Student: What is the starting design, and how does it sit on its target?

Tutor: The target is a bacterial SUF system NifU family Fe-S cluster assembly protein: MSLEELYQDLILDHFKNPRNKGPLKEPTASCSLLNPLCGDEIEVNIKDQDNSLPEIKFSGKGCAISQASASMMTELCAGRSREEVLRLCETFRKLMRGEIEPEEAEELQDVLALEGVRKFAPRVKCAVLAWEALEKCLKGQGEV

The binder is a 63-residue minibinder: RKDLSPEERQRAFERAMREVRAFVEKNVPPEKREEILRVFEDIVEVHPEKVSLNILARFAKSQ

The predicted pose of the binder on its target:
């Protein structure tokens, strides 16, 4: 299986079998963002208690790119500290903006399946939507 | 690995989408075609150089 085939398979799998999609009981923060260009809507809920790792779930609707991105994000961020998650959000943003190359972003693991999005600017918003919502939740800019 | 130019990406995208449309016309019931084409267009935009017909077949069959 080529790298491109692996990436296609990862995106389709996360779209068909999303990880951590659904409601979160008693979230400590919630953020819902809409991409008006394509109608994607992603809600991220977290449970971010003192001295614990954030629990992260998403819901909403959208294209295959936004849904797979949200699913991969929650899977990558599971079991990581708040500071680590925020750093991953920054790394993903830089990758999508073309400020770093995929070889500089290996910490993103399976999320690198989305690297090609950076080459098609209209889809960058689809890919980053969930990550922006998560970042807002963690920085206290979401709803309680 | 080398990045494609914008023109090369466009040609790869068009080539890949011809393969996808041919596959869908032959293998997908008419009522599901629009949904499946939309999904694969998203995928091809991200990775236009190579279309995996095996991956397409598995996804289309699971729908």
């Amino acid at each position: 299986m080529s790298l491109e085939e692996l990436y296609q398979d990862l995106i389709l799998d996360h779209f068909k079998n999303p990880r951590n999609k659904g409601p979160l009981k008693e979230p400590t923060a919630s953020c819902s963002l809409l991409n008006p260009l394509c109608g994607d809507e992603i809600e991220v809920n977290i449970k971010d208690q003192d001295n614990s790792l954030p629990e992260i779930k998403f819901s909403g609707k959208g294209c295959a790119i936004s849904q797979a991105s949200a699913s991969m994000m929650t899977e990558l961020c599971a079991g990581r500290s708040r500071e680590e998650v925020l750093r991953l959000c920054e790394t993903f943003r830089k990758l999508m903006r073309g400020e770093i190359e995929p070889e500089e972003a290996e910490e993103l693991q399976d999320v690198l399946a989305l690297e090609g999005v950076r080459k098609f600017a209209p889809r960058v918003k689809c890919a980053v939507l969930a990550w922006e919502a998560l970042e807002k939740c963690l920085k206290g800019q979401g709803e309680v | 690995r080398k990045d494609l130019s914008p023109e090369e990406r466009q040609r790869a995208f068009e080539r890949a989408m011809r393969e996808v449309r041919a596959f869908v016309e032959k293998n997908v019931p008419p009522e599901k075609r629009e949904e499946i084409l939309r999904v694969f267009e998203d995928i091809v935009e991200v990775h236009p150089e190579k279309v995996s017909l095996n991956i397409l077949a598995r996804f289309a069959k699971s729908q």

Its second and third helices and the loop between them lie against the target's helix running from Glu4 to Lys16, with further contacts around the target's Ile65 and Arg123. All structures here, and the effects of every replacement, come from computational prediction rather than measurement.

Student: The binder's Phe59, in the third helix, rests on the target's Leu12 and Phe15. Does tyrosine in place of Phe59 make a stronger binder?

Tutor: Yes, it is predicted to be stronger, and this design becomes the incumbent, the one to beat. Tyrosine keeps Leu12 and trades Phe15 for Lys16. Its hydroxyl may suit the polar edge of this hydrophobic patch.

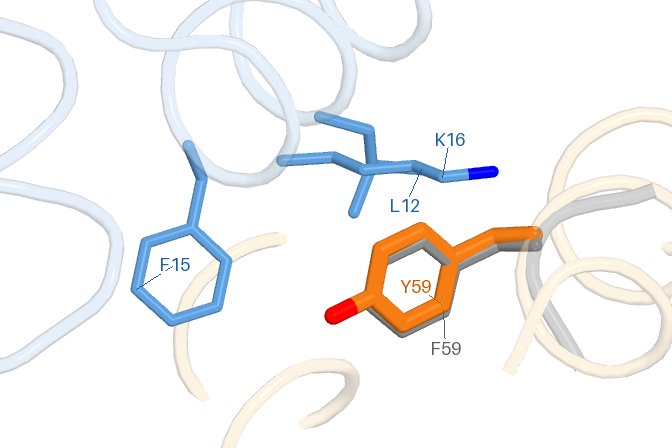
Tyrosine in place of Phe59 near the target's Leu12, Phe15 and Lys16, with the old side chain gray, the new one orange and target residues blue. Throughout, dashed lines are the polar contacts of just the one model drawn; the text counts only contacts that most of the models share.

Student: Is tryptophan in place of Tyr59, which touches Leu12 and Lys16, worth it?

Tutor: Probably not; binding is predicted to fall. Tryptophan reaches the target's Leu12, Phe15 and Lys16, so the contacts don't explain the loss. Perhaps the double ring fits awkwardly.

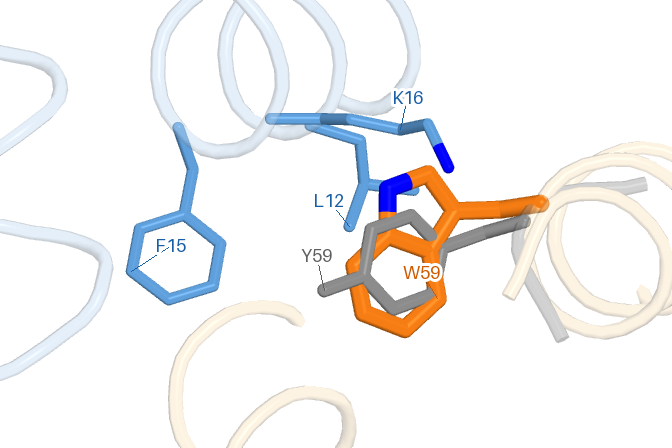
Tryptophan in place of Tyr59, with the target's Leu12, Phe15 and Lys16.

Student: The binder's loop residue His47 touches the target's Glu4 and Tyr7 and hydrogen-bonds to the Ala113 backbone. Which way does tryptophan in place of His47 shift affinity?

Tutor: Upward; predicted affinity rises, and the replacement is kept. Tryptophan gives up that bond and lies against the target's Gln8, Ile11, Ile65 and Gly116. Covering this largely nonpolar surface probably outweighs the loss.

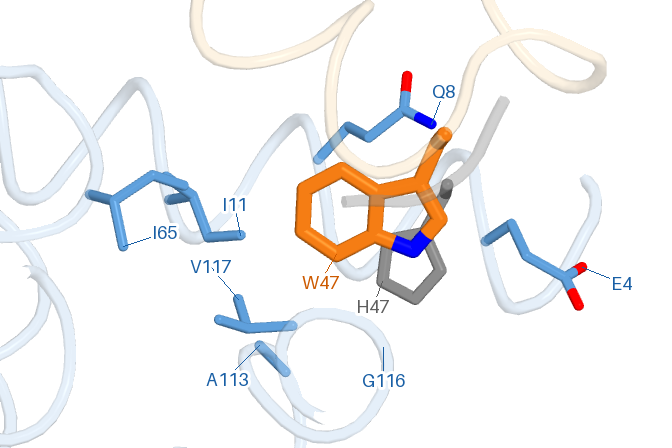
Tryptophan in place of His47, with target residues including Gln8, Ile11, Ile65 and Gly116.

Student: In the incumbent, Tyr59 leans on the target's Leu12. Does methionine in place of Tyr59 bind more strongly?

Tutor: No, it is predicted to be far weaker. Methionine only grazes Leu12, and the binder's Ser62 slips off Lys16. A flexible chain seems a poor substitute for a flat ring.

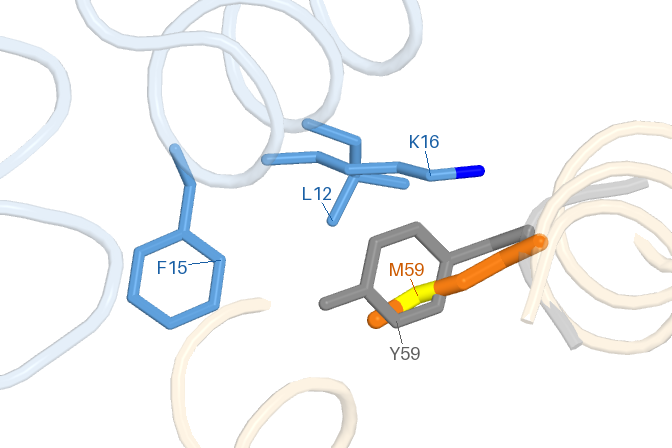
Methionine in place of Tyr59, with the target's Leu12, Phe15 and Lys16.

Student: And arginine in place of Tyr59, at that same Leu12 contact: worth it?

Tutor: Probably not; a large fall in binding is predicted. Arginine touches Leu12 and forms salt bridges with the target's Asp9 and Asp13, while Ser62 again leaves Lys16. Exposed charge pairs apparently cannot make up for the ring.

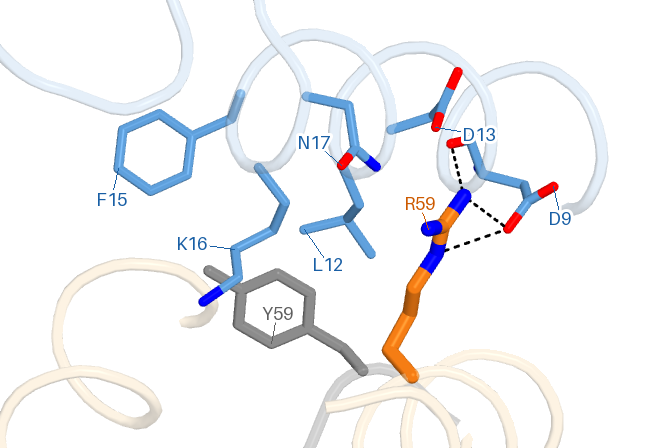
Arginine in place of Tyr59, with target residues including Asp9, Leu12 and Asp13.

Student: Glu45, in the binder's second helix, touches the target's Phe120 and forms a salt bridge with Arg123. Where does isoleucine in place of Glu45 take affinity?

Tutor: In neither direction; predicted affinity is about unchanged, so glutamate stays. Isoleucine lies against both target residues, suggesting that nonpolar contact can stand in for the salt bridge.

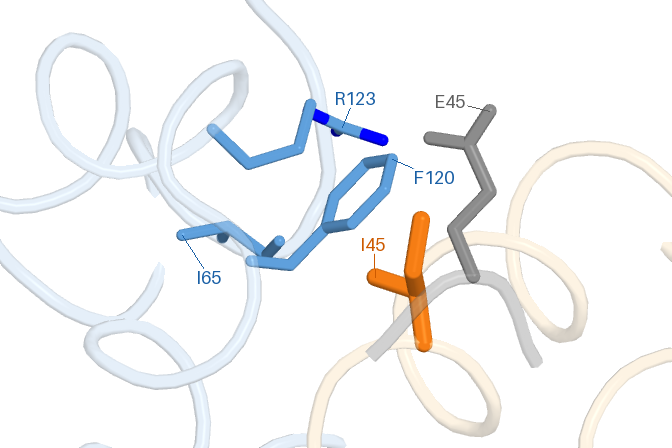
Isoleucine in place of Glu45, with the target's Ile65, Phe120 and Arg123.

Student: Phe40, on that helix, contacts the target's Leu12. Is the variant with alanine in place of Phe40 stronger?

Tutor: No, it is expected to bind about as well. Alanine makes no lasting target contact. The binder's Ile43 and Tyr59 also cover Leu12, which may make this ring dispensable.

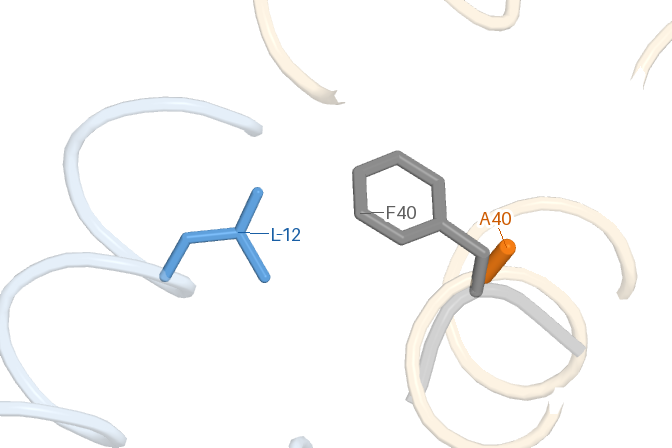
Alanine in place of Phe40, with the target's Leu12.

Student: Arg58, in the binder's third helix, forms a salt bridge with the target's Asp9. Is asparagine in place of Arg58 worthwhile?

Tutor: Not for binding; no change is expected. The shorter asparagine has no stable hold on the target, so that bridge probably contributes little.

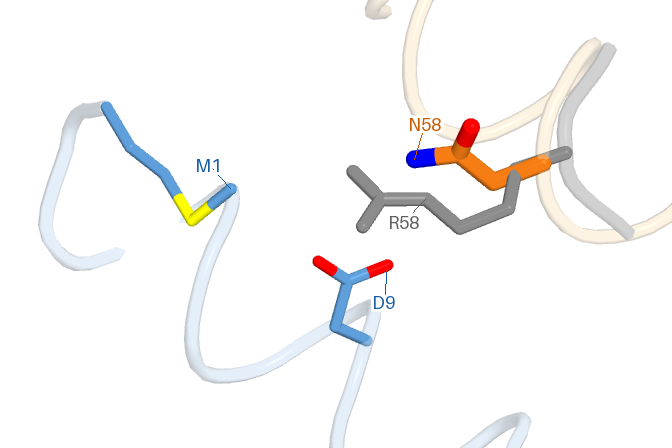
Asparagine in place of Arg58, with the target's Met1 and Asp9.

Student: Back to Glu45, against Phe120 and Arg123. Predict how tyrosine in place of Glu45 shifts affinity.

Tutor: Downward; affinity likely drops. Tyrosine touches Arg123 but loses Phe120, and the binder's Trp47 moves off Ile65 and Gly116. The ring may be hard to accommodate, though that same shift accompanies alanine at 40 without a predicted cost.

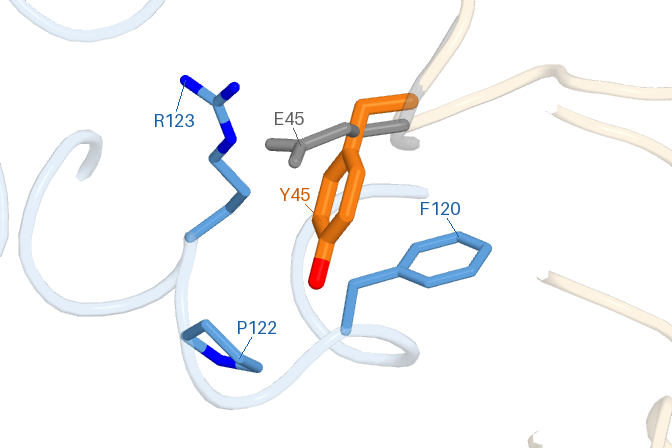
Tyrosine in place of Glu45, with the target's Phe120, Pro122 and Arg123.

Student: Asp3, in the binder's opening loop, forms a salt bridge with the target's Lys119. Does glutamine in place of Asp3 strengthen binding?

Tutor: No, predicted binding is much the same. Glutamine hardly reaches Lys119, so this peripheral charge pair appears optional.

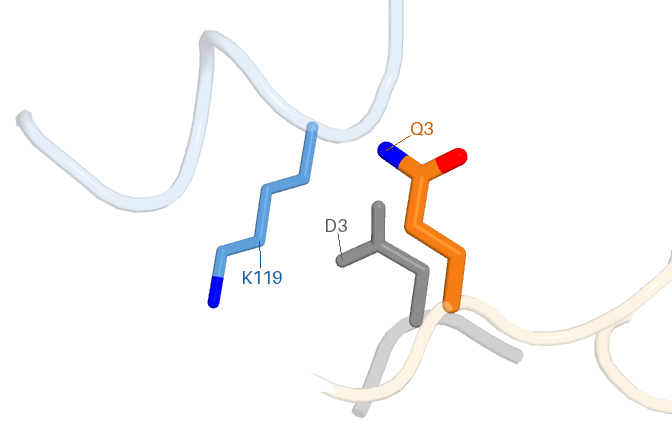
Glutamine in place of Asp3, with the target's Lys119.

Student: The binder's Trp47 lies against Gln8, Ile11, Ile65 and Gly116. Is phenylalanine in place of Trp47 worth it?

Tutor: Probably, yes. A gain in binding is predicted, and this becomes the incumbent. Phenylalanine settles on the target's Glu4, Tyr7, Gln8 and Ile11, while the binder's Ile43 gains Ile11 and Val46 gains Ile65. The smaller ring may let its neighbors pack more snugly.

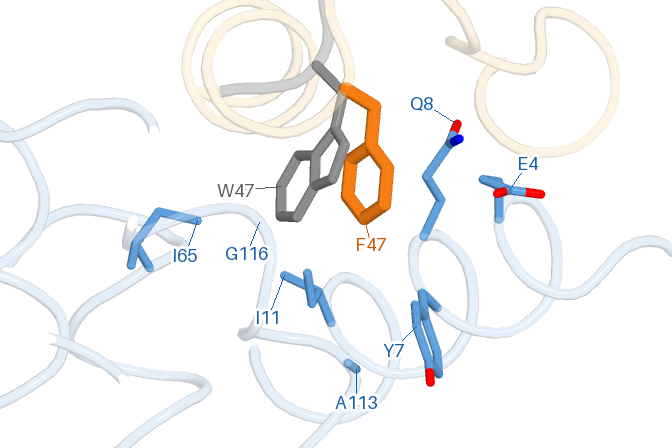
Phenylalanine in place of Trp47, with target residues including Glu4, Tyr7, Gln8 and Ile11.

Student: With Phe47 on those residues, which way does leucine in place of Phe47 move affinity?

Tutor: Downward; predicted affinity drops steeply. Leucine keeps Glu4, Tyr7 and Gln8 but misses Ile11, and the binder's Val46 loses Ile65 and Gly116. Hydrophobicity alone seems insufficient without a ring's reach and shape.

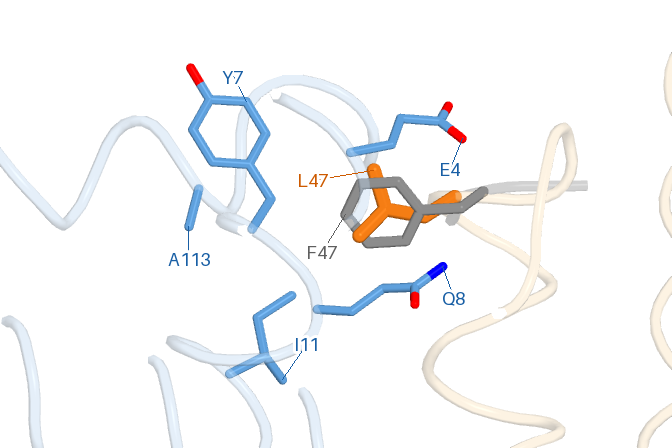
Leucine in place of Phe47, with target residues including Tyr7, Gln8 and Ile11.

Student: The binder's loop residue Lys50 packs and forms a salt bridge with the target's Glu4, and its backbone hydrogen-bonds to Gln8. Does phenylalanine in place of Lys50 give a stronger binder?

Tutor: No, it is modelled to bind about as well. Phenylalanine lies along Glu4 and Glu5 and keeps the backbone bond, which may matter more than the charge.

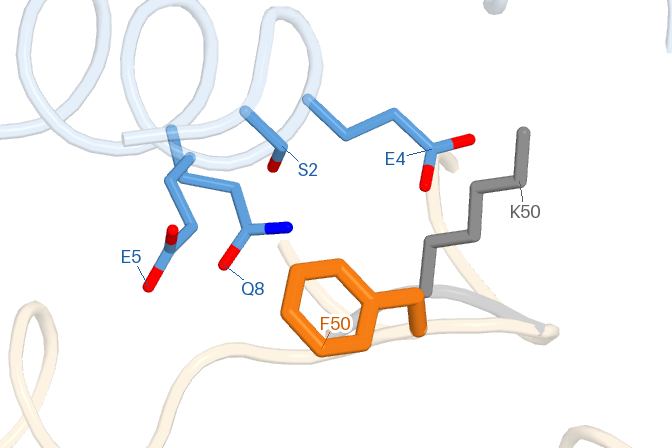
Phenylalanine in place of Lys50, with target residues including Glu4, Glu5 and Gln8.

Student: Glu45 still touches Phe120 and pairs with Arg123. Is arginine in place of Glu45 worth trying?

Tutor: Not for binding; no change is expected, despite the reversed charge. Arginine loses the bridge but keeps Phe120. Glutamate and isoleucine also touch Phe120 and tyrosine does not, so that contact may be what counts.

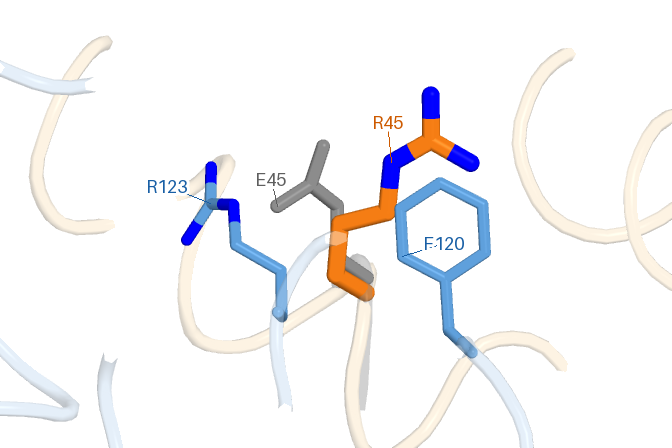
Arginine in place of Glu45, with the target's Phe120 and Arg123.

Student: Val46, in the binder's second helix, nestles against the target's Ile65, Gly116 and Val117. How does histidine in place of Val46 shift affinity?

Tutor: Downward, with a large drop predicted. Histidine keeps Ile65 and Val117, loses Gly116 and extends to Arg123 and Cys126. It is probably too bulky and polar for this nonpolar hollow.

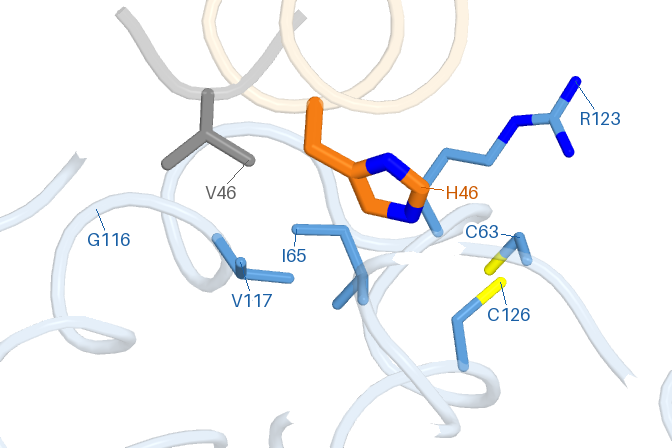
Histidine in place of Val46, with target residues including Ile65, Gly116, Val117 and Cys126.

Student: Asp42, on the same helix, touches the target's Ala64, hydrogen-bonds to its backbone and forms a salt bridge with Arg123. Is the variant with alanine in place of Asp42 stronger?

Tutor: No, predicted binding is about equal. Alanine merely brushes Ile65 and Arg123. Aspartate's bonds may only just repay the cost of shedding water.

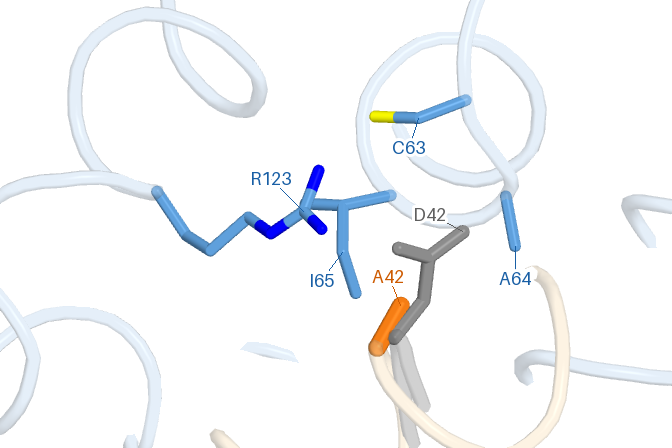
Alanine in place of Asp42, with target residues including Ala64, Ile65 and Arg123.

Student: Arg58 still pairs with the target's Asp9. Is phenylalanine in place of Arg58 worth it?

Tutor: Not for binding; no change is expected. Like asparagine, the ring finds no consistent partner, again suggesting that this position contributes little.

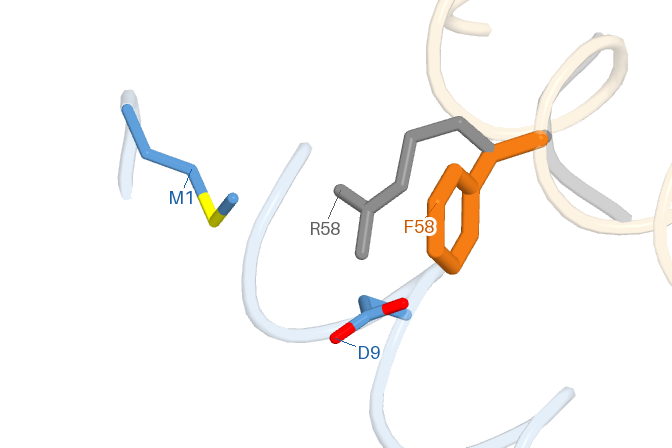
Phenylalanine in place of Arg58, with the target's Met1 and Asp9.

Student: Which design comes out best after these rounds?

Tutor: The one carrying phenylalanine in place of His47 and tyrosine in place of Phe59. It is predicted to bind far better than the start, with a confidently modelled interface: RKDLSPEERQRAFERAMREVRAFVEKNVPPEKREEILRVFEDIVEVFPEKVSLNILARYAKSQ

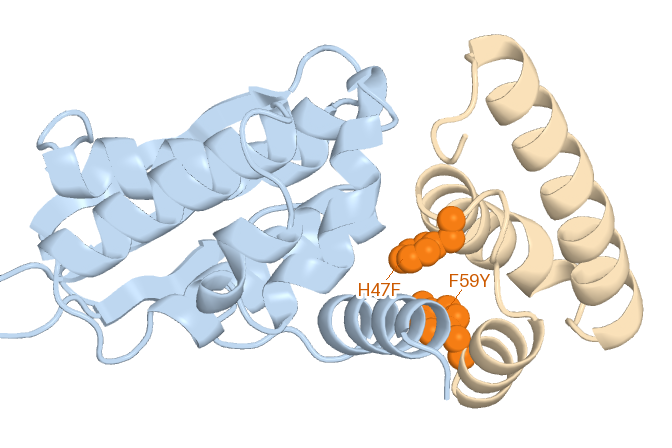
The final complex, with the target pale blue, the binder pale orange and side chains that differ from the start as orange spheres.

Student: So what does this target want from a binder?

Tutor: The predictions favor well-fitted nonpolar contact at binder positions 46, 47 and 59. They prefer a compact valine at 46 against the target's Ile65, Gly116 and Val117, phenylalanine at 47 against Tyr7, Gln8 and Ile11, and tyrosine at 59 over Leu12. Tryptophan does less well at both aromatic positions. The binder's Ile43 also covers Ile11 and Leu12, though its importance is untested.

The salt bridges from binder positions 3, 42, 45, 50 and 58 each look individually dispensable, as does the ring at 40. The predictions argue against tyrosine at 45, and most strongly against histidine at 46 or giving up the ring at 47 or 59.